Interviewer: The target is a bacterial acylphosphatase: MAAIIARRFLISGRVQGVFFRWFAKERADSLSLKGWVCNLPDGKVEVWAEGEEDKIRELRSHLQQGPPEAYVTSVQETEEEPRRIYTNFSISHFYR

The starting binder is an antibody Fv: VH: QVQLVQSGPEVKKPGASVKVSCKASGYTFTDYYMSWVRQAPGQGLEWLGWINPSSGRTNYAQKFQGRVTMTTDTSTSTASMELRSLRSDDTAVYYCARDNDYLSGSGGSNYEGGFAPWGQGTLVTVSS VL: DIQMTQSPVSLSASVGDRVTITCRASQSVDDDLNWYQQKPGRAPKLLIYYAYKLHTGGPSRFSGRGSETEFSLTISSLQPEDFATYYCQQDLSPSFTFGQGTKLEIK

Designer: All structures and binding outcomes here are computed predictions, not measurements.

Interviewer: Numbering each chain sequentially, does heavy-chain Y33R+Y111L make the binder less sticky?

Designer: No, it is predicted to be far stickier, and becomes the running best. Heavy-chain Tyr33 lies against target Phe19 and hydrogen-bonds to Glu69. Arginine keeps the Phe19 contact, forms a salt bridge with Glu69 and bonds to the target's Gly17 backbone. Heavy-chain Leu111 packs against target Gln16, which tyrosine only grazes. Pairing opposite charges plausibly helps, though the changes share the credit.

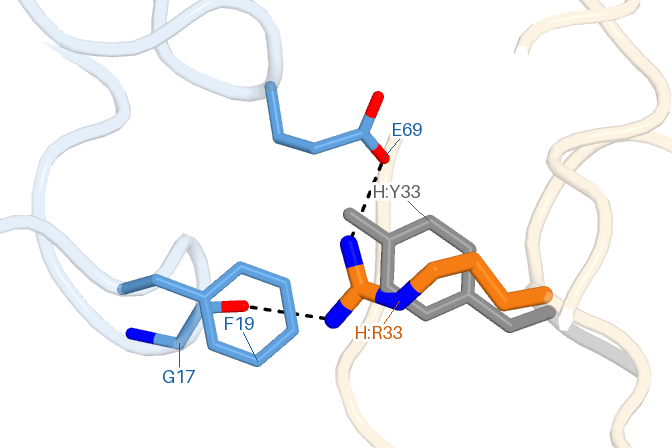
Heavy-chain Y33R beside target Gly17, Phe19 and Glu69, with the old side chain gray, the new one orange and target residues blue. The close-ups each come from a single predicted structure, whose polar contacts are dashed; only those that persist from model to model count as bonds in the text.

Interviewer: Is heavy-chain S106G + light-chain P94W better, worse or a tie?

Designer: Far worse, by prediction. Light-chain Pro94 nestles against target Phe19 and Trp22, while heavy-chain Ser106 only brushes target Gly13 and Arg14. The variant has no reliable pose, so a poor fit for tryptophan is only an inference.

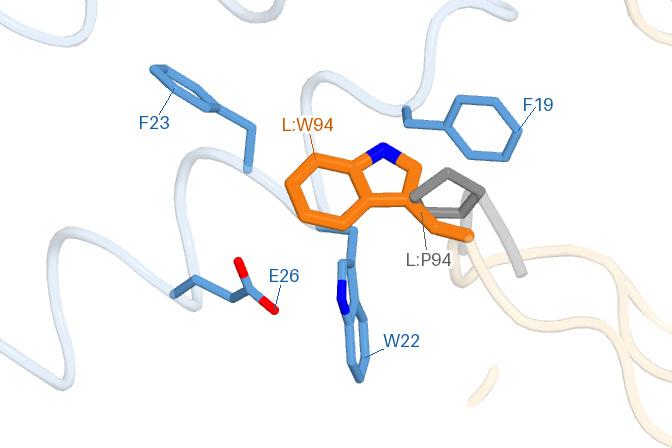
Light-chain P94W with target Phe19, Trp22, Phe23 and Glu26.

Interviewer: Does heavy-chain S106N + light-chain P94M bind more poorly than the running best?

Designer: Yes, predicted binding is much poorer, again without a dependable pose. Flexible methionine may be no substitute for proline's compact ring, which also constrains the loop.

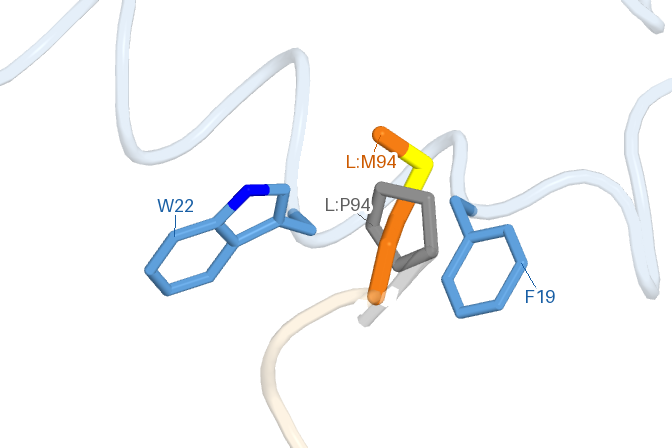
Light-chain P94M with target Phe19 and Trp22.

Interviewer: Summarise what light-chain D31N+L92I does to binding.

Designer: Predicted binding is reduced. Light-chain Asn31 still touches target His93 but loses aspartate's hydrogen bond to it. Isoleucine, like leucine, meets target Arg21 and Ile91. Either the lost charge or the altered branching could matter.

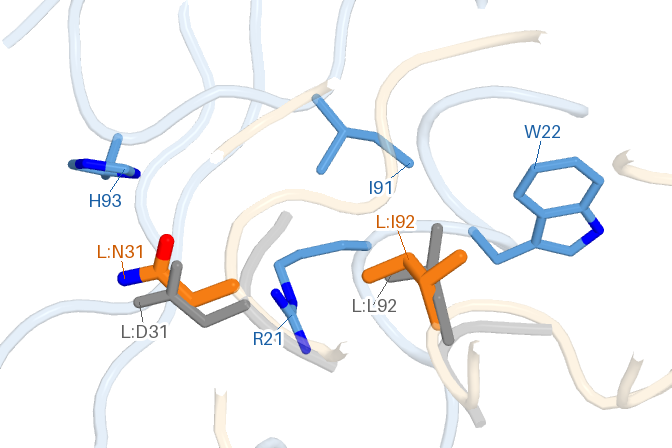
Light-chain D31N+L92I with target Arg21, Trp22, Ile91 and His93.

Interviewer: With heavy-chain S109R + light-chain F96Q, is the binder less sticky?

Designer: No, it is modelled as about equally sticky, and the running best stands. Arginine gives up serine's hydrogen bond to the target's Pro41 backbone but lies against Pro41 and Asp42. Glutamine retains little of phenylalanine's contact with target Phe19. Gains and losses may cancel.

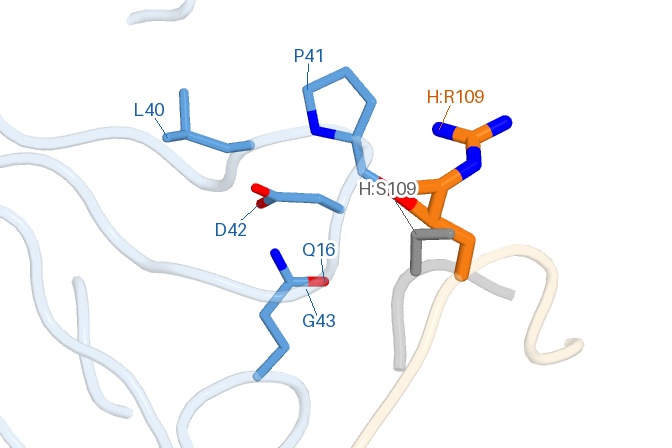
Heavy-chain S109R with target Gln16, Pro41 and Asp42.

Interviewer: Better, worse or a tie for heavy-chain L111T + light-chain P94L?

Designer: Much worse in the prediction. The changes disturb both leucine's packing against target Gln16 and proline's against Phe19 and Trp22. No trustworthy pose emerges to show which matters more.

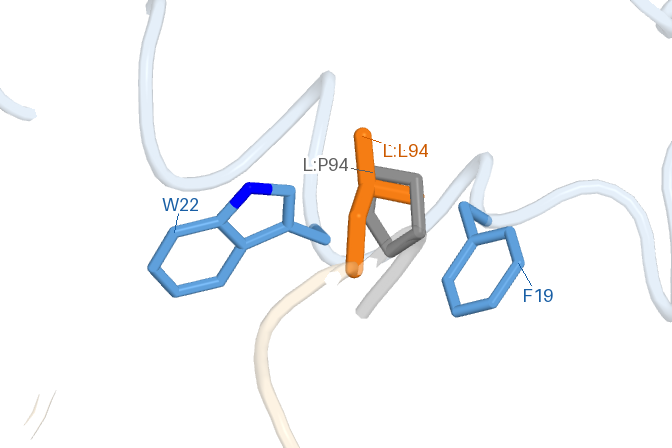
Light-chain P94L with target Phe19 and Trp22.

Interviewer: Would heavy-chain W50V + light-chain S93M bind more weakly than the running best?

Designer: Yes, far more weakly, as modelled. Heavy-chain Trp50 rests against target Phe19 and Glu69, and light-chain Ser93 against target Trp22. The variant sits differently, with valine at target Phe94 and methionine skimming Gln16 and Pro41. The broad tryptophan ring may help hold the original orientation.

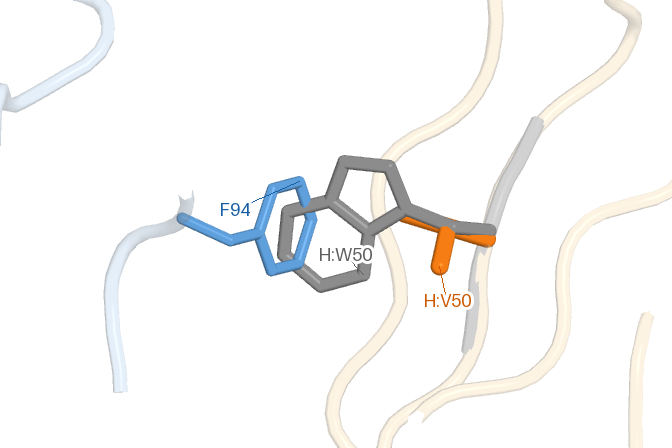
Heavy-chain W50V near target Phe94, with the old binder overlaid on the new pose.

Interviewer: Sum up the effect of heavy-chain R33F+R57N+L111Y.

Designer: Greatly reduced predicted binding. Both arginines lose their salt bridges to target Glu69, although heavy-chain Asn57 hydrogen-bonds to it. Phenylalanine packs against target Phe19 and Glu69 but cannot bond to Gly17, and tyrosine loses leucine's contact with target Gln16. Leaving the glutamate without either positive partner is a likely cost.

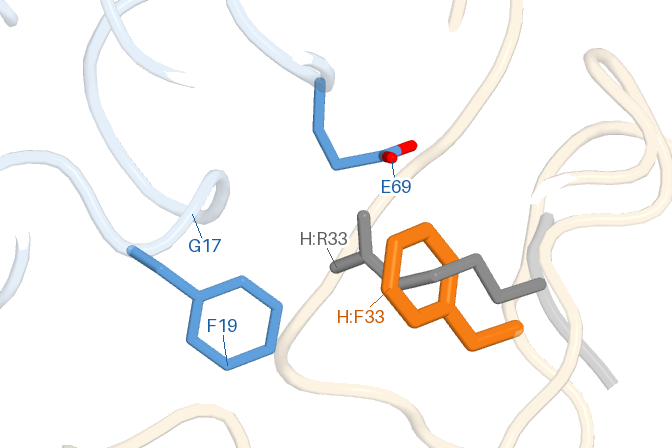
Heavy-chain R33F with target Gly17, Phe19 and Glu69.

Interviewer: Does heavy-chain G107S + light-chain L92F+P94W lower stickiness?

Designer: Yes, sharply, by prediction. The binder adopts another pose. Light-chain position 92 moves from target Arg21 and Ile91 to Gln16 and Gly17, and position 94 leaves target Phe19 and Trp22 for Pro41, Phe94 and Tyr95. Heavy-chain position 107 stays marginal. The larger rings may not fit the original site.

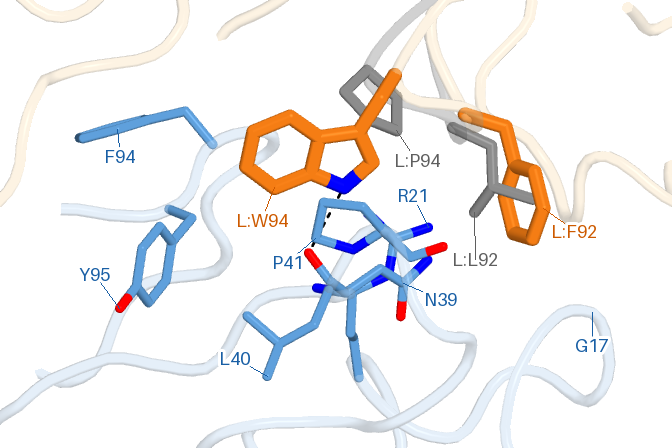
Light-chain L92F+P94W near target Gly17, Arg21, Pro41, Phe94 and Tyr95, with the old binder overlaid on the new pose.

Interviewer: Tag heavy-chain R33F + light-chain P94Y as better, worse or a tie.

Designer: Far worse, as computed. Tyrosine keeps proline's partners, target Phe19 and Trp22. Phenylalanine also touches Phe19, but forfeits arginine's salt bridge to target Glu69 and its bond to Gly17. Aromatic contact alone seems insufficient, though either change could be responsible.

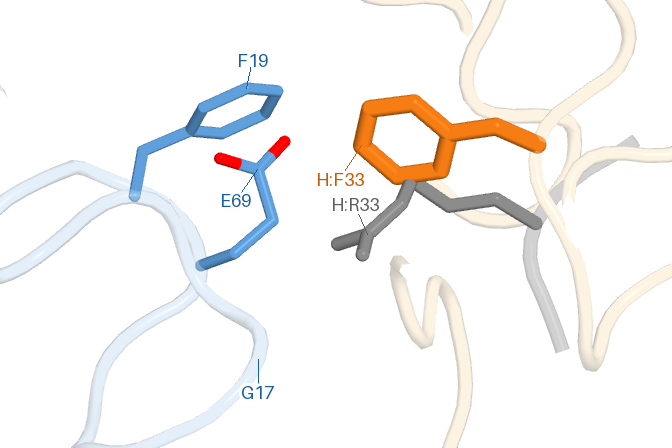
Heavy-chain R33F beside target Gly17, Phe19 and Glu69.

Interviewer: Is heavy-chain S55N + light-chain D30H a poorer binder than the running best?

Designer: Yes, it is expected to be far poorer. Light-chain Asp30 pairs with target Arg21, touches Ile91 and hydrogen-bonds to His93, whereas heavy-chain Ser55 hardly reaches target Glu69. Losing the negative charge is a plausible cause, but there is no reliable pose to check.

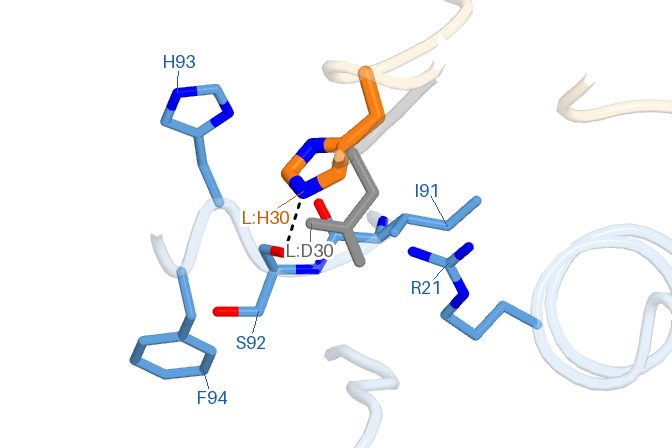
Light-chain D30H with target Arg21, Ile91 and His93.

Interviewer: What is the consequence of heavy-chain R33F+R57F+G107F?

Designer: Predicted binding falls steeply, and the pose is uncertain. Neither phenylalanine can replace an arginine's salt bridge to target Glu69. The third adds bulk where glycine just brushes target Gly13 and Arg14.

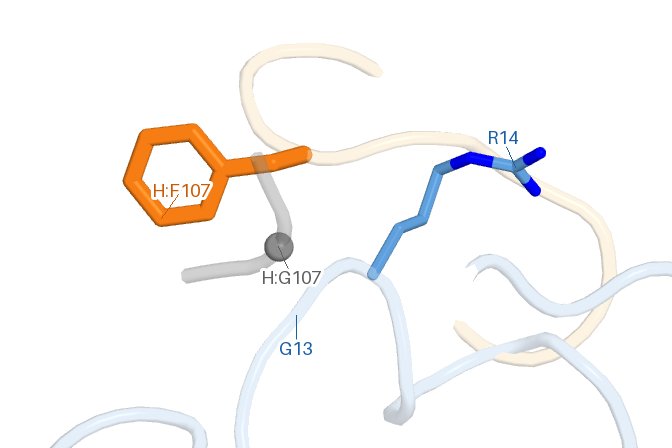
Heavy-chain G107F near target Gly13 and Arg14, with the variant overlaid on the earlier design's pose.

Interviewer: Is the binder less sticky with heavy-chain Y102F + light-chain D32E?

Designer: Yes, much less, in the prediction. Glutamate keeps aspartate's salt bridge to target Arg21, but light-chain Leu92 loses its contact there, and heavy-chain Leu111 leaves target Gln16. Phenylalanine drops tyrosine's faint contact with target Arg14. The longer acid may displace its neighbours, or the missing hydroxyl may unsettle the heavy-chain loop.

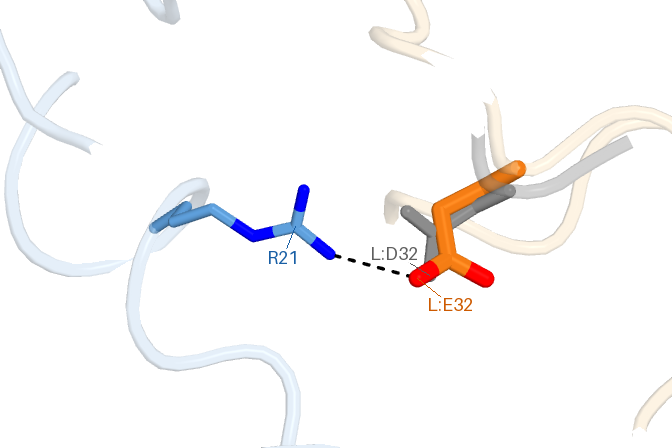
Light-chain D32E with target Arg21.

Interviewer: How would you tag heavy-chain W50F + light-chain P94L: better, worse or tie?

Designer: Far worse by prediction, with no convincing pose. Both original residues press against target Phe19, so shrinking one and enlarging the other may spoil the fit around that ring.

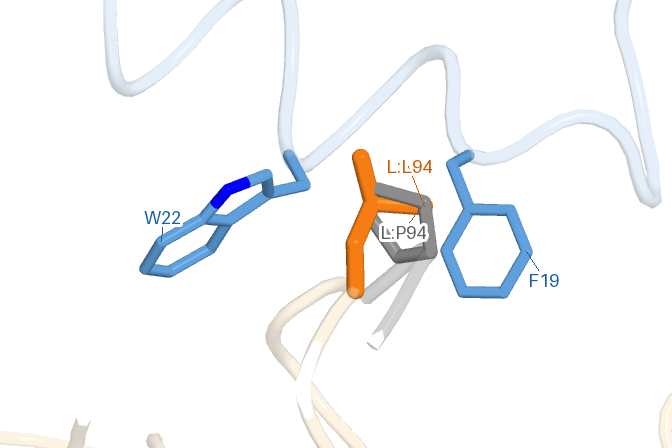
Light-chain P94L beside target Phe19 and Trp22.

Interviewer: Does heavy-chain R57N+N110G bind more poorly than the running best?

Designer: No, it is predicted to bind more strongly, and both changes carry forward. Asparagine hydrogen-bonds to target Glu69, replacing arginine's salt bridge and its contacts with target Pro68. Heavy-chain position 110 has no stable contact before or after. The contacts do not explain the gain. Perhaps heavy-chain Arg33 supplies enough charge while glycine frees the loop.

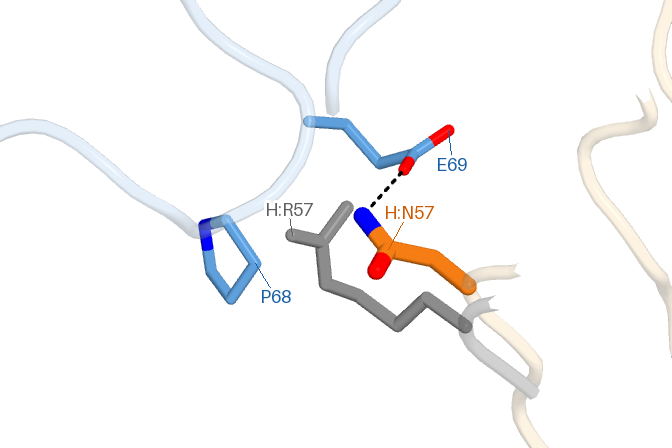
Heavy-chain R57N with target Pro68 and Glu69.

Interviewer: Summarise the effect of heavy-chain A116D + light-chain P94Y.

Designer: Greatly reduced predicted binding. Heavy-chain position 116 makes no lasting target contact either way, and tyrosine meets target Phe19 and Trp22 as proline does. The contacts leave the loss unexplained, though it fits a role for proline in shaping the loop.

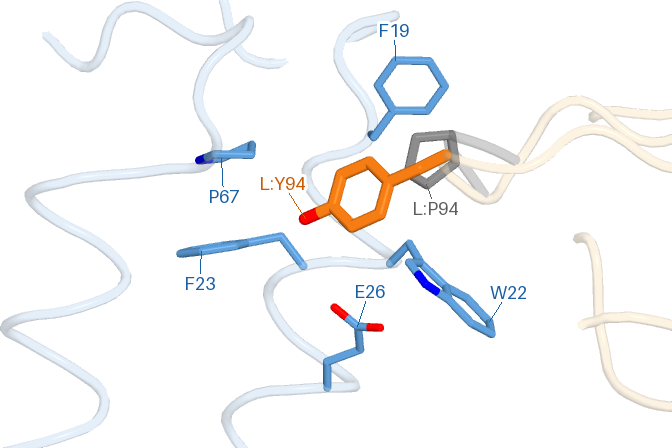
Light-chain P94Y with target Phe19, Trp22, Phe23, Glu26 and Pro67.

Interviewer: Does heavy-chain L103I + light-chain D30W make it less sticky?

Designer: Yes, far less, as modelled. Tryptophan lies against target Lys25, Ser90 and Ile91, without aspartate's bonds to Arg21 and His93. Isoleucine touches target Arg14 but loses leucine's backbone hydrogen bond. The pose shifts, and the salt bridge between heavy-chain Arg33 and target Glu69 breaks. New packing apparently cannot repay these polar losses.

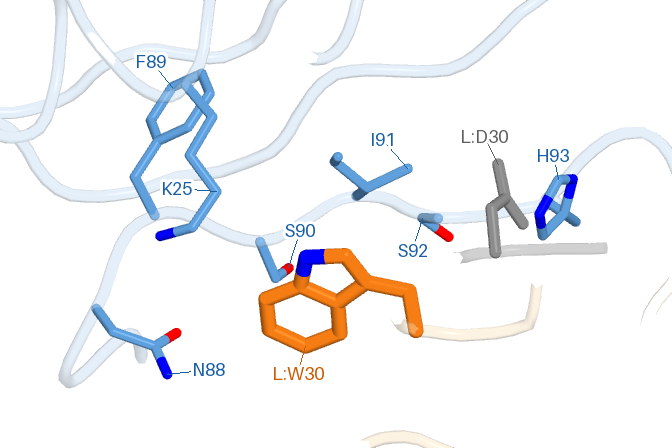
Light-chain D30W with target Lys25, Ser90, Ile91 and His93.

Interviewer: Better, worse or a tie for heavy-chain D101K+S109N+L111Y?

Designer: Better by prediction, so it becomes the running best. Lysine packs against target Gly17, which aspartate only grazes. Asparagine trades serine's faint contact with target Pro41 for one with Gln16. Tyrosine gives up leucine's Gln16 contact to rest on target Pro41 and hydrogen-bond to the Leu40 backbone, while the backbone of heavy-chain Gly110 bonds to target Gln16. This tyrosine makes little contact in the starting design, so its value probably depends on the surrounding loop.

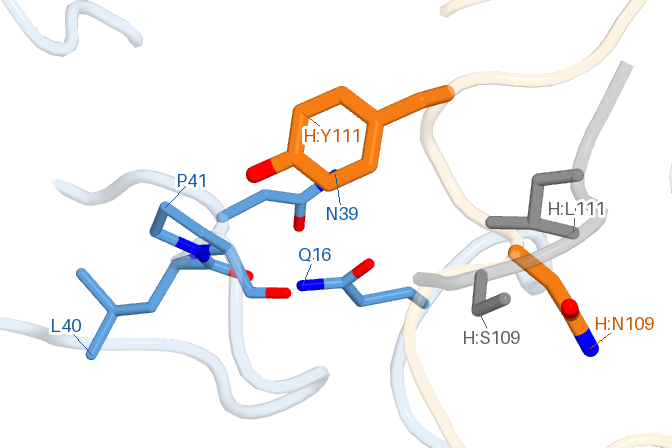
Heavy-chain S109N+L111Y near target Gln16, Asn39, Leu40 and Pro41, with the old binder overlaid on the new pose.

Interviewer: Which design is best overall?

Designer: That one, predicted to bind far better than the start. It carries heavy-chain Y33R+R57N+D101K+S109N+N110G, with Tyr111 restored and the light chain unchanged: VH: QVQLVQSGPEVKKPGASVKVSCKASGYTFTDYRMSWVRQAPGQGLEWLGWINPSSGNTNYAQKFQGRVTMTTDTSTSTASMELRSLRSDDTAVYYCARDNKYLSGSGGNGYEGGFAPWGQGTLVTVSS VL: DIQMTQSPVSLSASVGDRVTITCRASQSVDDDLNWYQQKPGRAPKLLIYYAYKLHTGGPSRFSGRGSETEFSLTISSLQPEDFATYYCQQDLSPSFTFGQGTKLEIK

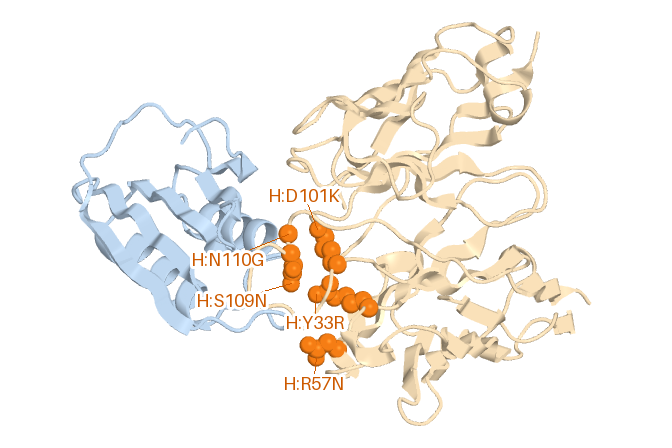
The final complex, with the target pale blue, the binder pale orange and side chains that differ from the start as orange spheres.

Interviewer: What does this target want from a binder?

Designer: No change is tested alone, so each role is inferred. Around target Glu69, the predictions favor a positive charge at heavy-chain Arg33, with hydrogen bonds from heavy-chain Asn52 and Asn57. At target Arg21 they favor short acids, light-chain Asp30 and Asp32, with Leu92 packed alongside. Target Phe19 suits the broad ring of heavy-chain Trp50 and the compact light-chain Pro94, which also meets target Trp22. Heavy-chain Lys101, Gly110 and Tyr111 together supply packing and backbone hydrogen bonds along target Gln16, Gly17, Leu40 and Pro41.

The predictions disfavor replacing light-chain Pro94, shrinking heavy-chain Trp50, swapping the light-chain acids at 30 and 32 for larger residues, and leaving target Glu69 without a positive partner.